User: The target is a bacterial DUF1330 domain-containing protein.

Target sequence: MKPKGTLWIAAFAALVVPMRVAHPQPSPTATAPAYYISEFELTDAEGIKPYSAAVESTFTPFGGRYVVRGGQAKSLEGDATKRVVIIAFPSFEQAQGWYDSPAYRAIQPIRHRSAKSRVYIVEGLRPEPN

Starting minibinder sequence: NNAEEIAKLTPEEKRKKLEFLLKAAESYIKTLKILKKHGLGPETDPGQELIREKAKTEAEAAEVERQLAAQ

Predicted complex (target, then binder):
């Protein structure tokens, strides 16, 4: 048994847009990068493994890439987190689009039940145009 | 819903949305393969959530395609 003949799957560009924007359109001309930051403590180290294995596949279509993935962290002031993940995206809109995407939403509950985390997206510095 | 919101898009916006849905769905297939390797296939709660989200994406893509074909 197979899906009816509409089995197909989208790659998206730009618009990211959702517009509805929208509507609206379009993107701004200058785009700062954005960073998804997860400060987390595992509550179930085995349970997180499927999430950790799959999450890159969910953000790559949005231009995401790891810049920190659980490397050494040294707490200097305030409450410490033991682990940090940072994923860079070409724009705030692409980071938000990934976070709201169906593929990420499908695995997000695995993280929710396997870790205590504080997650957010921050805008980075605009690249120098010239 | 979906169909009414899609109907408000221009044909070019519909094509861009369709391209996005196709890319997202490739990600979905890769993610499902990884979940299956970790014992989280279709018979588990995470696998079912992935299947539901995939079905929503496919239905939306089918509606965009249907409206483009009617233009």
């Amino acid at each position: 048994m197979k899906p009816k003949g509409t089995l197909w799957i989208a790659a998206f560009a730009a618009l990211v847009v959702p517009m509805r924007v929208a509507h609206p359109q379009p993107s701004p001309t200058a785009t700062a990068p954005a960073y998804y930051i997860s400060e987390f403590e595992l509550t179930d180290a085995e349970g997180i493994k499927p999430y950790s294995a799959a999450v890159e596949s969910t953000f790559t279509p949005f231009g995401g890439r790891y810049v920190v993935r659980g490397g050494q962290a040294k707490s200097l002031e305030g409450d410490a987190t033991k682990r940090v993940v940072i994923i860079a995206f070409p724009s705030f809109e692409q980071a938000q689009g990934w976070y709201d995407s169906p593929a990420y939403r499908a695995i997000q509950p695995i993280r929710h039940r396997s870790a205590k985390s504080r997650v957010y997206i921050v805008e980075g510095l605009r690249p120098e145009p010239n | 819903n979906n169909a009414e919101e899609i109907a408000k898009l221009t044909p070019e916006e519909k094509r861009k949305k369709l391209e996005f849905l196709l890319k997202a769905a490739e990600s979905y297939i890769k993610t499902l393969k990884i979940l299956k390797k970790h014992g989280l296939g279709p018979e588990t709660d995470p696998g079912q959530e992935l299947i539901r989200e995939k079905a929503k994406t496919e239905a939306e893509a089918a509606e965009v395609e249907r409206q483009l074909a009617a233009q």

All structures and binding outcomes here are predictions, with no experiment behind them.

What do E13Y and F20V, in the binder's second helix, do together?

Expert: The candidate ranks about the same as the start, so neither mutation is kept. E13 has no steady target contact, while F20 rests against target F62. Valine offers less surface than phenylalanine, but the candidate cannot be placed reliably, so its contacts are unknown.

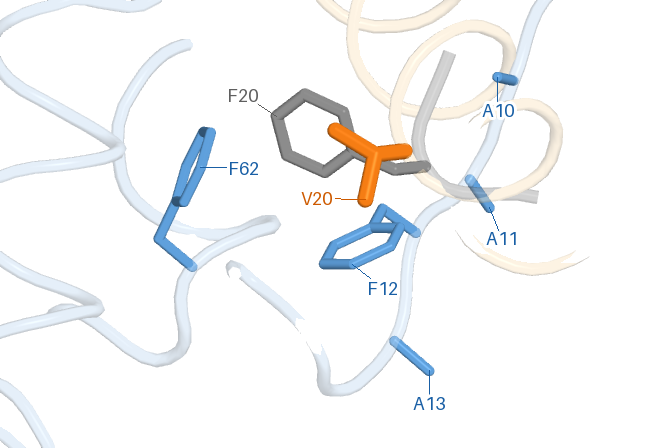
F20V is overlaid on the earlier pose near target F12 and F62, with the old side chain gray, the new one orange and target residues blue. Only one of the repeated predictions is pictured each time, with dashes for its possible hydrogen bonds; the discussion ignores those that don't recur across predictions.

User: What about A25I with T31F, in the same helix?

Expert: This pair ranks lower. A25 makes no lasting contact, but T31 hydrogen-bonds to target S57, which a phenylalanine side chain cannot do. With an uncertain pose and two mutations, the cause stays open.

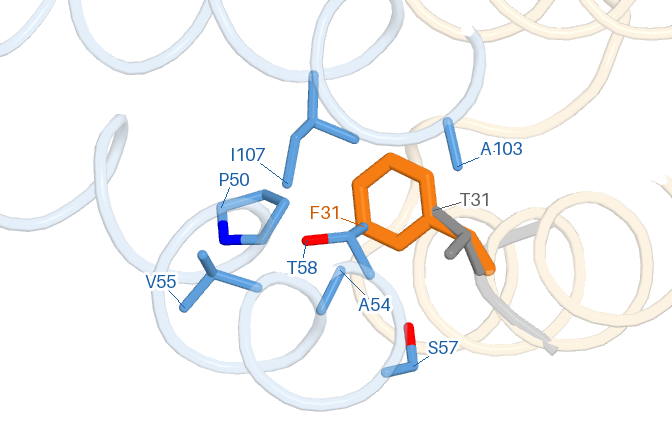
T31F is overlaid on the earlier pose near target A54, S57 and T58.

User: And T31S with H38L?

Expert: By the model, this candidate is less likely to bind than the start. Serine keeps the hydroxyl that T31 offers target S57, while leucine replaces a polar ring lying against target K49, P50 and A53. No dependable pose shows which change matters.

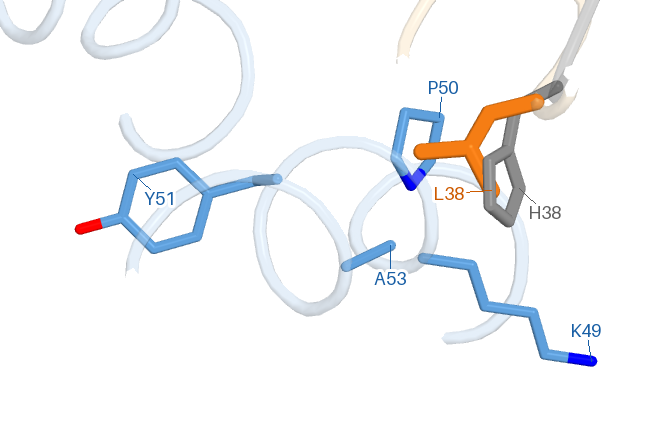
H38L is overlaid on the earlier pose beside target K49, P50 and A53.

User: How does E65L, in the third helix, fare?

Expert: It ranks about level with the start. Neither side chain holds a target contact. The pose shifts, giving binder K16 a salt bridge to target E93 and bringing binder F20 and K23 against target G97 and F62, respectively, without any clear benefit.

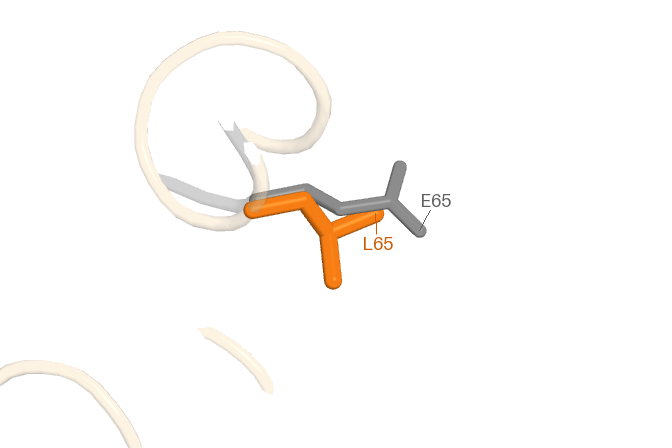
E65L is shown with the old binder overlaid on the new pose and no target residue close enough to draw.

User: What does E53F do in that helix?

Expert: The ranking barely moves. Glutamate and phenylalanine both lean on target P102, although the pose shifts, so an aromatic ring seems to add little here.

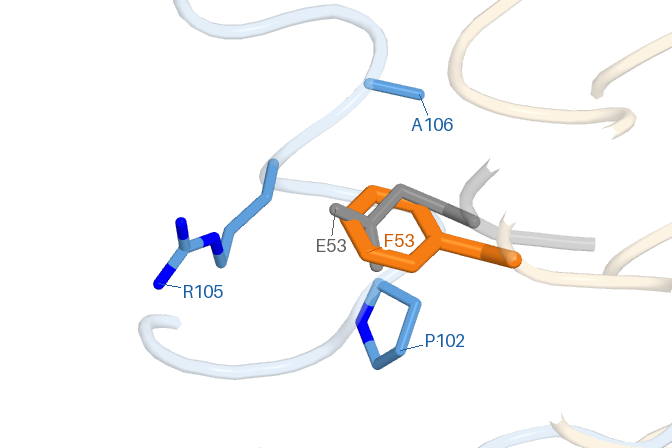
E53F is shown with target P102, R105 and A106.

User: What about E65V?

Expert: It is about as likely to bind as the start, by the model. E65 has no stable partner on the target, and this candidate's pose is uncertain. As with leucine, trading the charge for a hydrophobic group brings no evident gain.

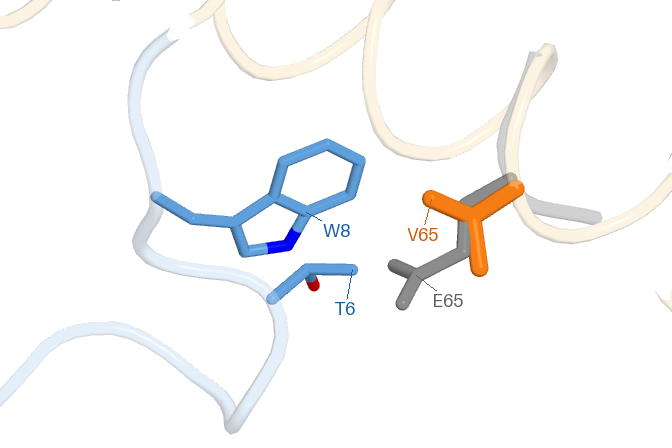
E65V is overlaid on the earlier pose near target T6 and W8.

User: And S27A, in the second helix?

Expert: The rank is essentially unchanged. S27 hydrogen-bonds to the backbone of target S57 and sits against target P61, whereas alanine only grazes both in a shifted pose. That suggests the hydrogen bond is dispensable.

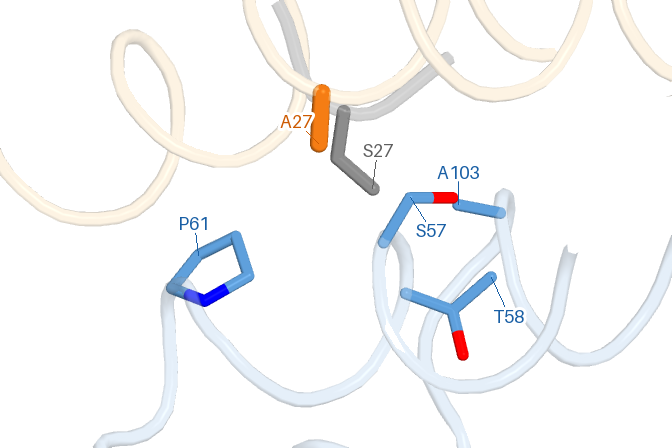
S27A is shown with target S57, T58 and P61.

User: What happens with E19L?

Expert: It ranks alongside the start. The pose moves, but this second-helix position engages the target with neither side chain, so leucine apparently finds nothing to cover.

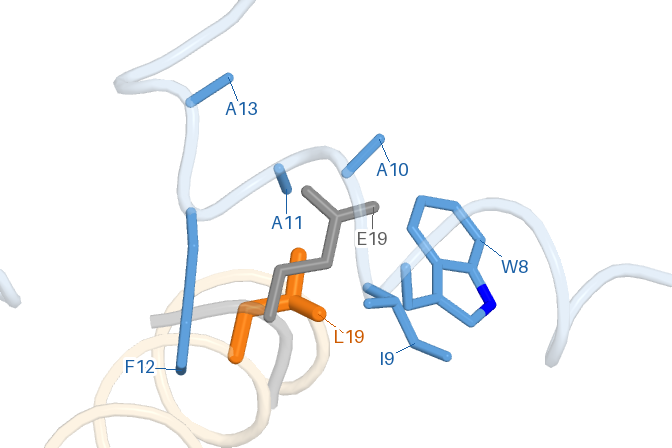
E19L is shown with target residues W8 through A13.

User: How about E19M with S27F?

Expert: This makes no real difference to the rank, and the start remains the best design so far. E19 has no regular contact to lose, while S27F removes the hydroxyl that bonds to target S57. The pose is too uncertain to say where either new side chain goes.

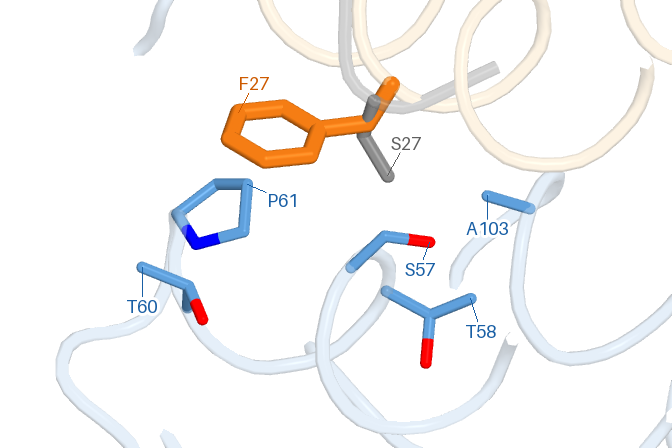
S27F is overlaid on the earlier pose near target S57, T60 and P61.

User: What does T31I do?

Expert: It ranks far higher and becomes the best design so far. Threonine's hydrogen bond to target S57 gives way to isoleucine nestling against target S57 and T58. Isoleucine keeps threonine's branched shape but is larger and nonpolar, which probably fits the carbon atoms of these polar target residues better.

The pose also shifts: binder S27 loses its hydrogen bond to target S57, binder K30 its close contact with that serine, and binder Y28 its contact with target P102. The new fit appears to outweigh those losses.

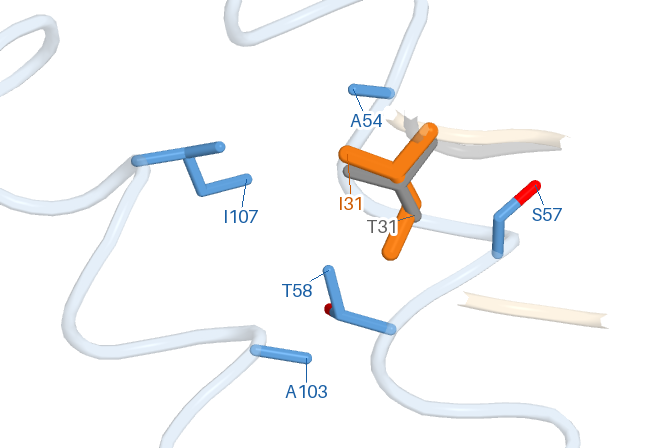
T31I is shown near target A54, S57 and T58, with the old binder overlaid on the new pose.

User: And K30L, next door?

Expert: It ranks lower than the T31I design and is dropped. Lysine and leucine both merely brush target S57, so the contacts do not explain the decline. A charged side chain may simply suit this edge of the interface better.

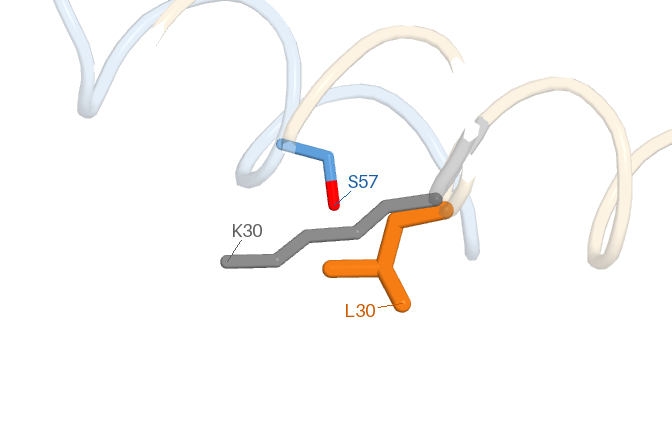
K30L is shown beside target S57.

User: What about A24L with S27A?

Expert: The model makes this candidate more likely to bind, and both mutations join T31I in the best design so far. A24 has no steady contact, but leucine reaches target P61. One helical turn along, A27 settles against the same proline, which S27 only skims. Proline's nonpolar ring plausibly suits both. S27A alone is neutral in the starting design, but that design lacks I31, so neither mutation can take sole credit.

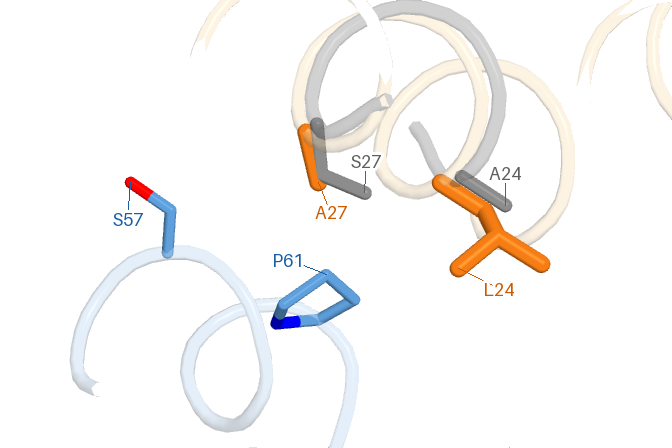
A24L and S27A are shown with target S57 and P61.

User: How does K23Y do, in the same helix?

Expert: It ranks lower, so K23 stays. Lysine lies against target P61, and tyrosine touches both target T60 and P61. The wider contact does not account for the result; the lost charge or the rigid ring might be the cost.

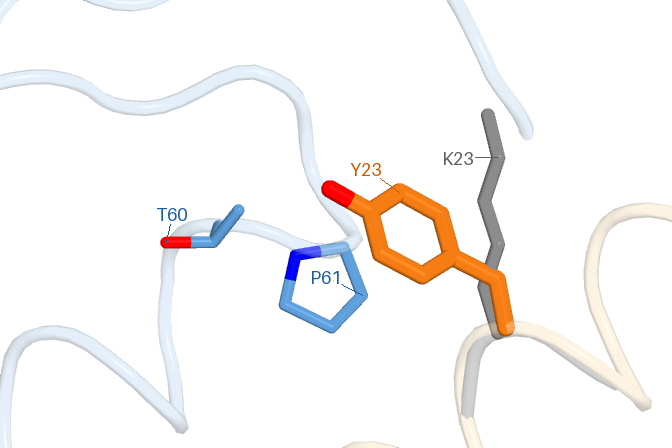
K23Y is shown near target T60 and P61, with the old binder overlaid on the new pose.

User: What happens with I31Q?

Expert: Binding becomes far less likely, by the model, and I31 is retained. Glutamine still meets target T58, but replaces isoleucine's packing against target S57 with a hydrogen bond to its backbone. Threonine and glutamine both form a hydrogen bond here and both trail isoleucine by a wide margin, suggesting that the bond does not repay taking a polar group out of water.

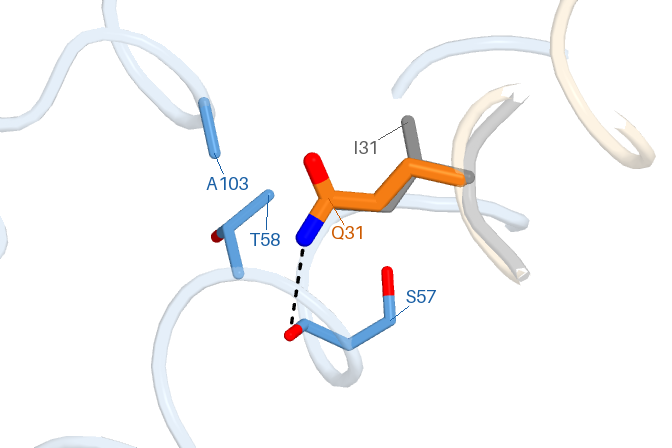
I31Q is shown near target S57, T58 and A103, with the old binder overlaid on the new pose.

User: And P46I, near the beginning of the third helix?

Expert: This candidate ranks higher and is now the best design so far. Proline contacts target A106, while isoleucine meets target I110, a plausible hydrophobic match. As the pose adjusts, binder L35 moves from target I107 to target P50, and binder loop residue L40 leaves target I110. The gain could come from the new pairing, the repositioning or both.

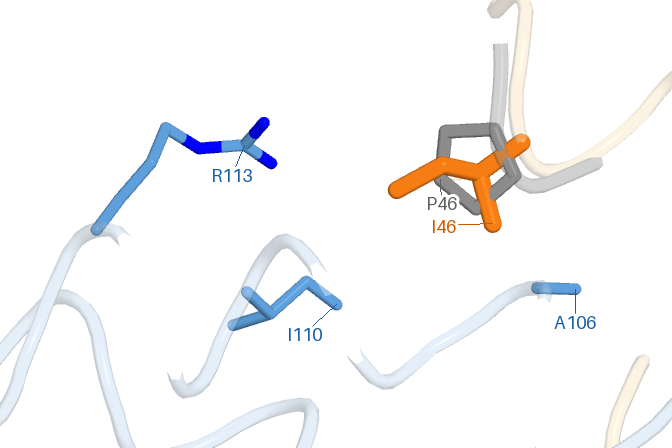
P46I is shown near target A106, I110 and R113, with the old binder overlaid on the new pose.

User: What do H38I and K54L do together?

Expert: They rank far lower and are discarded. H38, late in the second helix, covers target K49 and P50, while isoleucine reaches only P50. The pose shifts, and binder L35 loses that proline too. Position 54, in the third helix, has no consistent contact either way. The thinner packing around target P50 is a likely cause, though K54L cannot be excluded.

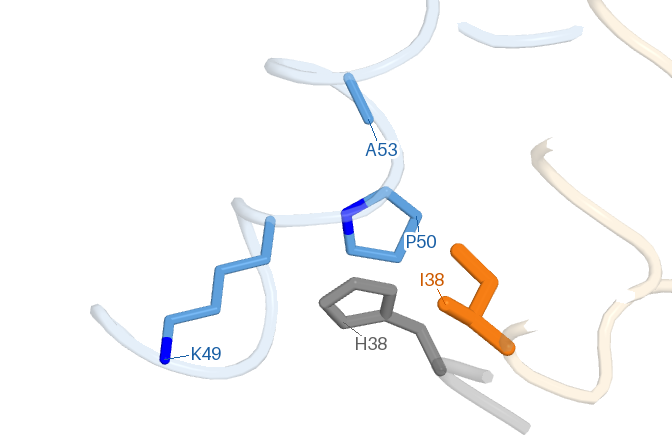
H38I is shown with target K49, P50 and A53.

User: How about A25L with A61I?

Expert: The candidate roughly ties with the best design so far and is not carried forward. These positions, in the second and third helices, lack steady target contacts before and after, so the added bulk seems unused. A shift brings binder K23 against target P61, to no clear advantage.

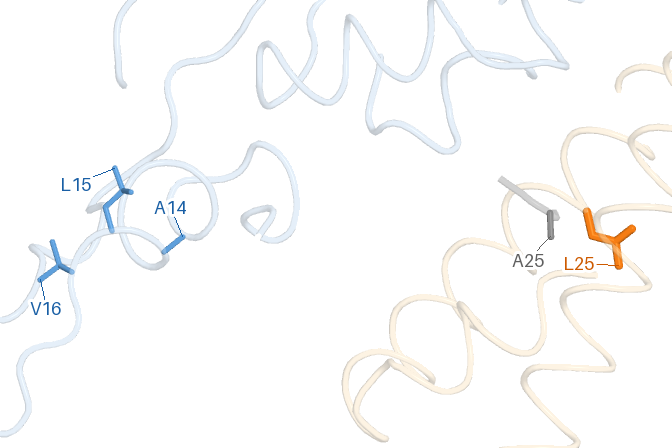
A25L is shown with target A14, L15 and V16.

User: And A25I with I34V?

Expert: The rank holds about steady, and neither is adopted. Position 25 still finds no partner. Despite a shifted pose, V34 sits against target A53 and A54 as I34 does, so this alanine patch appears to accept either branched hydrophobic side chain.

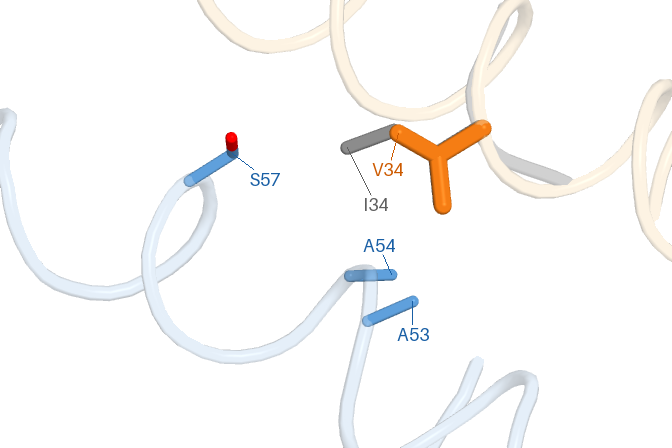
I34V is shown with target A53, A54 and S57.

User: What about L35A with T57I?

Expert: By the model, this candidate is far less likely to bind, and it is set aside. L35, in the second helix, presses against target P50, a contact the shorter alanine loses. Binder position 57, in the third helix, makes no lasting contact in either form. The pose shifts and binder H38 picks up target A53. Losing the leucine is the more visible explanation, but T57I may contribute.

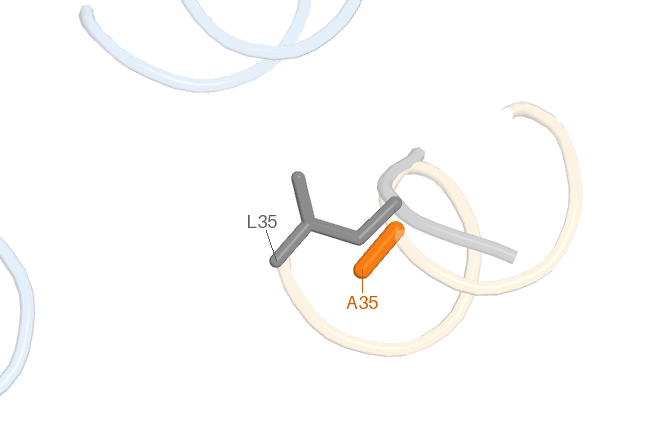
L35A is shown with the old binder overlaid on the new pose and no target residue near enough to draw.

User: Which design is best overall?

Expert: The one carrying A24L, S27A, T31I and P46I ranks far higher than the start, and its interface is predicted with confidence.

Its sequence is: NNAEEIAKLTPEEKRKKLEFLLKLAEAYIKILKILKKHGLGPETDIGQELIREKAKTEAEAAEVERQLAAQ

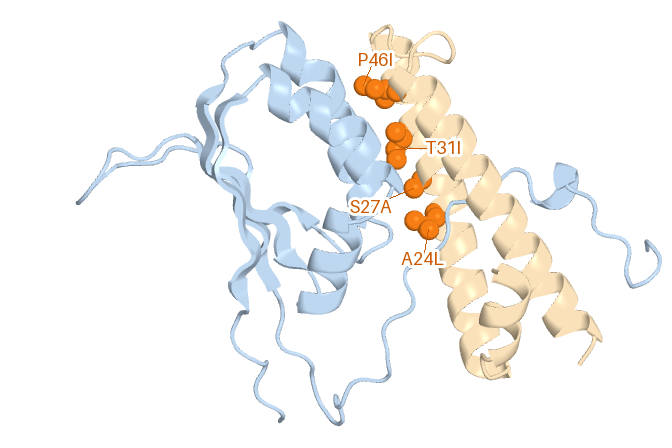
The whole final complex shows the target in pale blue and the binder in pale orange, with side chains that differ from the start as orange spheres.

User: What does this target want from a binder?

Expert: The predictions favor a mostly nonpolar face on the binder's second helix. The clearest preference is isoleucine at position 31, against target S57 and T58. Binder F20 and L24 cover target loop residues P61 and F62, with the small A27 also against that proline; L24 and A27 are supported as a pair. Binder position 34 takes isoleucine or valine against target A53 and A54. Binder L35, H38 and L40 gather around target P50, with H38 also reaching target K49.

On the third helix, the predictions favor I46 against target I110. Binder E49 and L50 meet target A106 and binder E53 meets target P102, while Y28, from the second helix, rests on target A103.

They argue against threonine or glutamine at binder position 31, tyrosine at 23 and leucine at 30. Shortening L35 or making H38 aliphatic also looks risky, although that evidence comes from paired mutations. Adding hydrophobic side chains where the binder has no steady contact, as at 19, 25, 61 and 65, brings no predicted gain.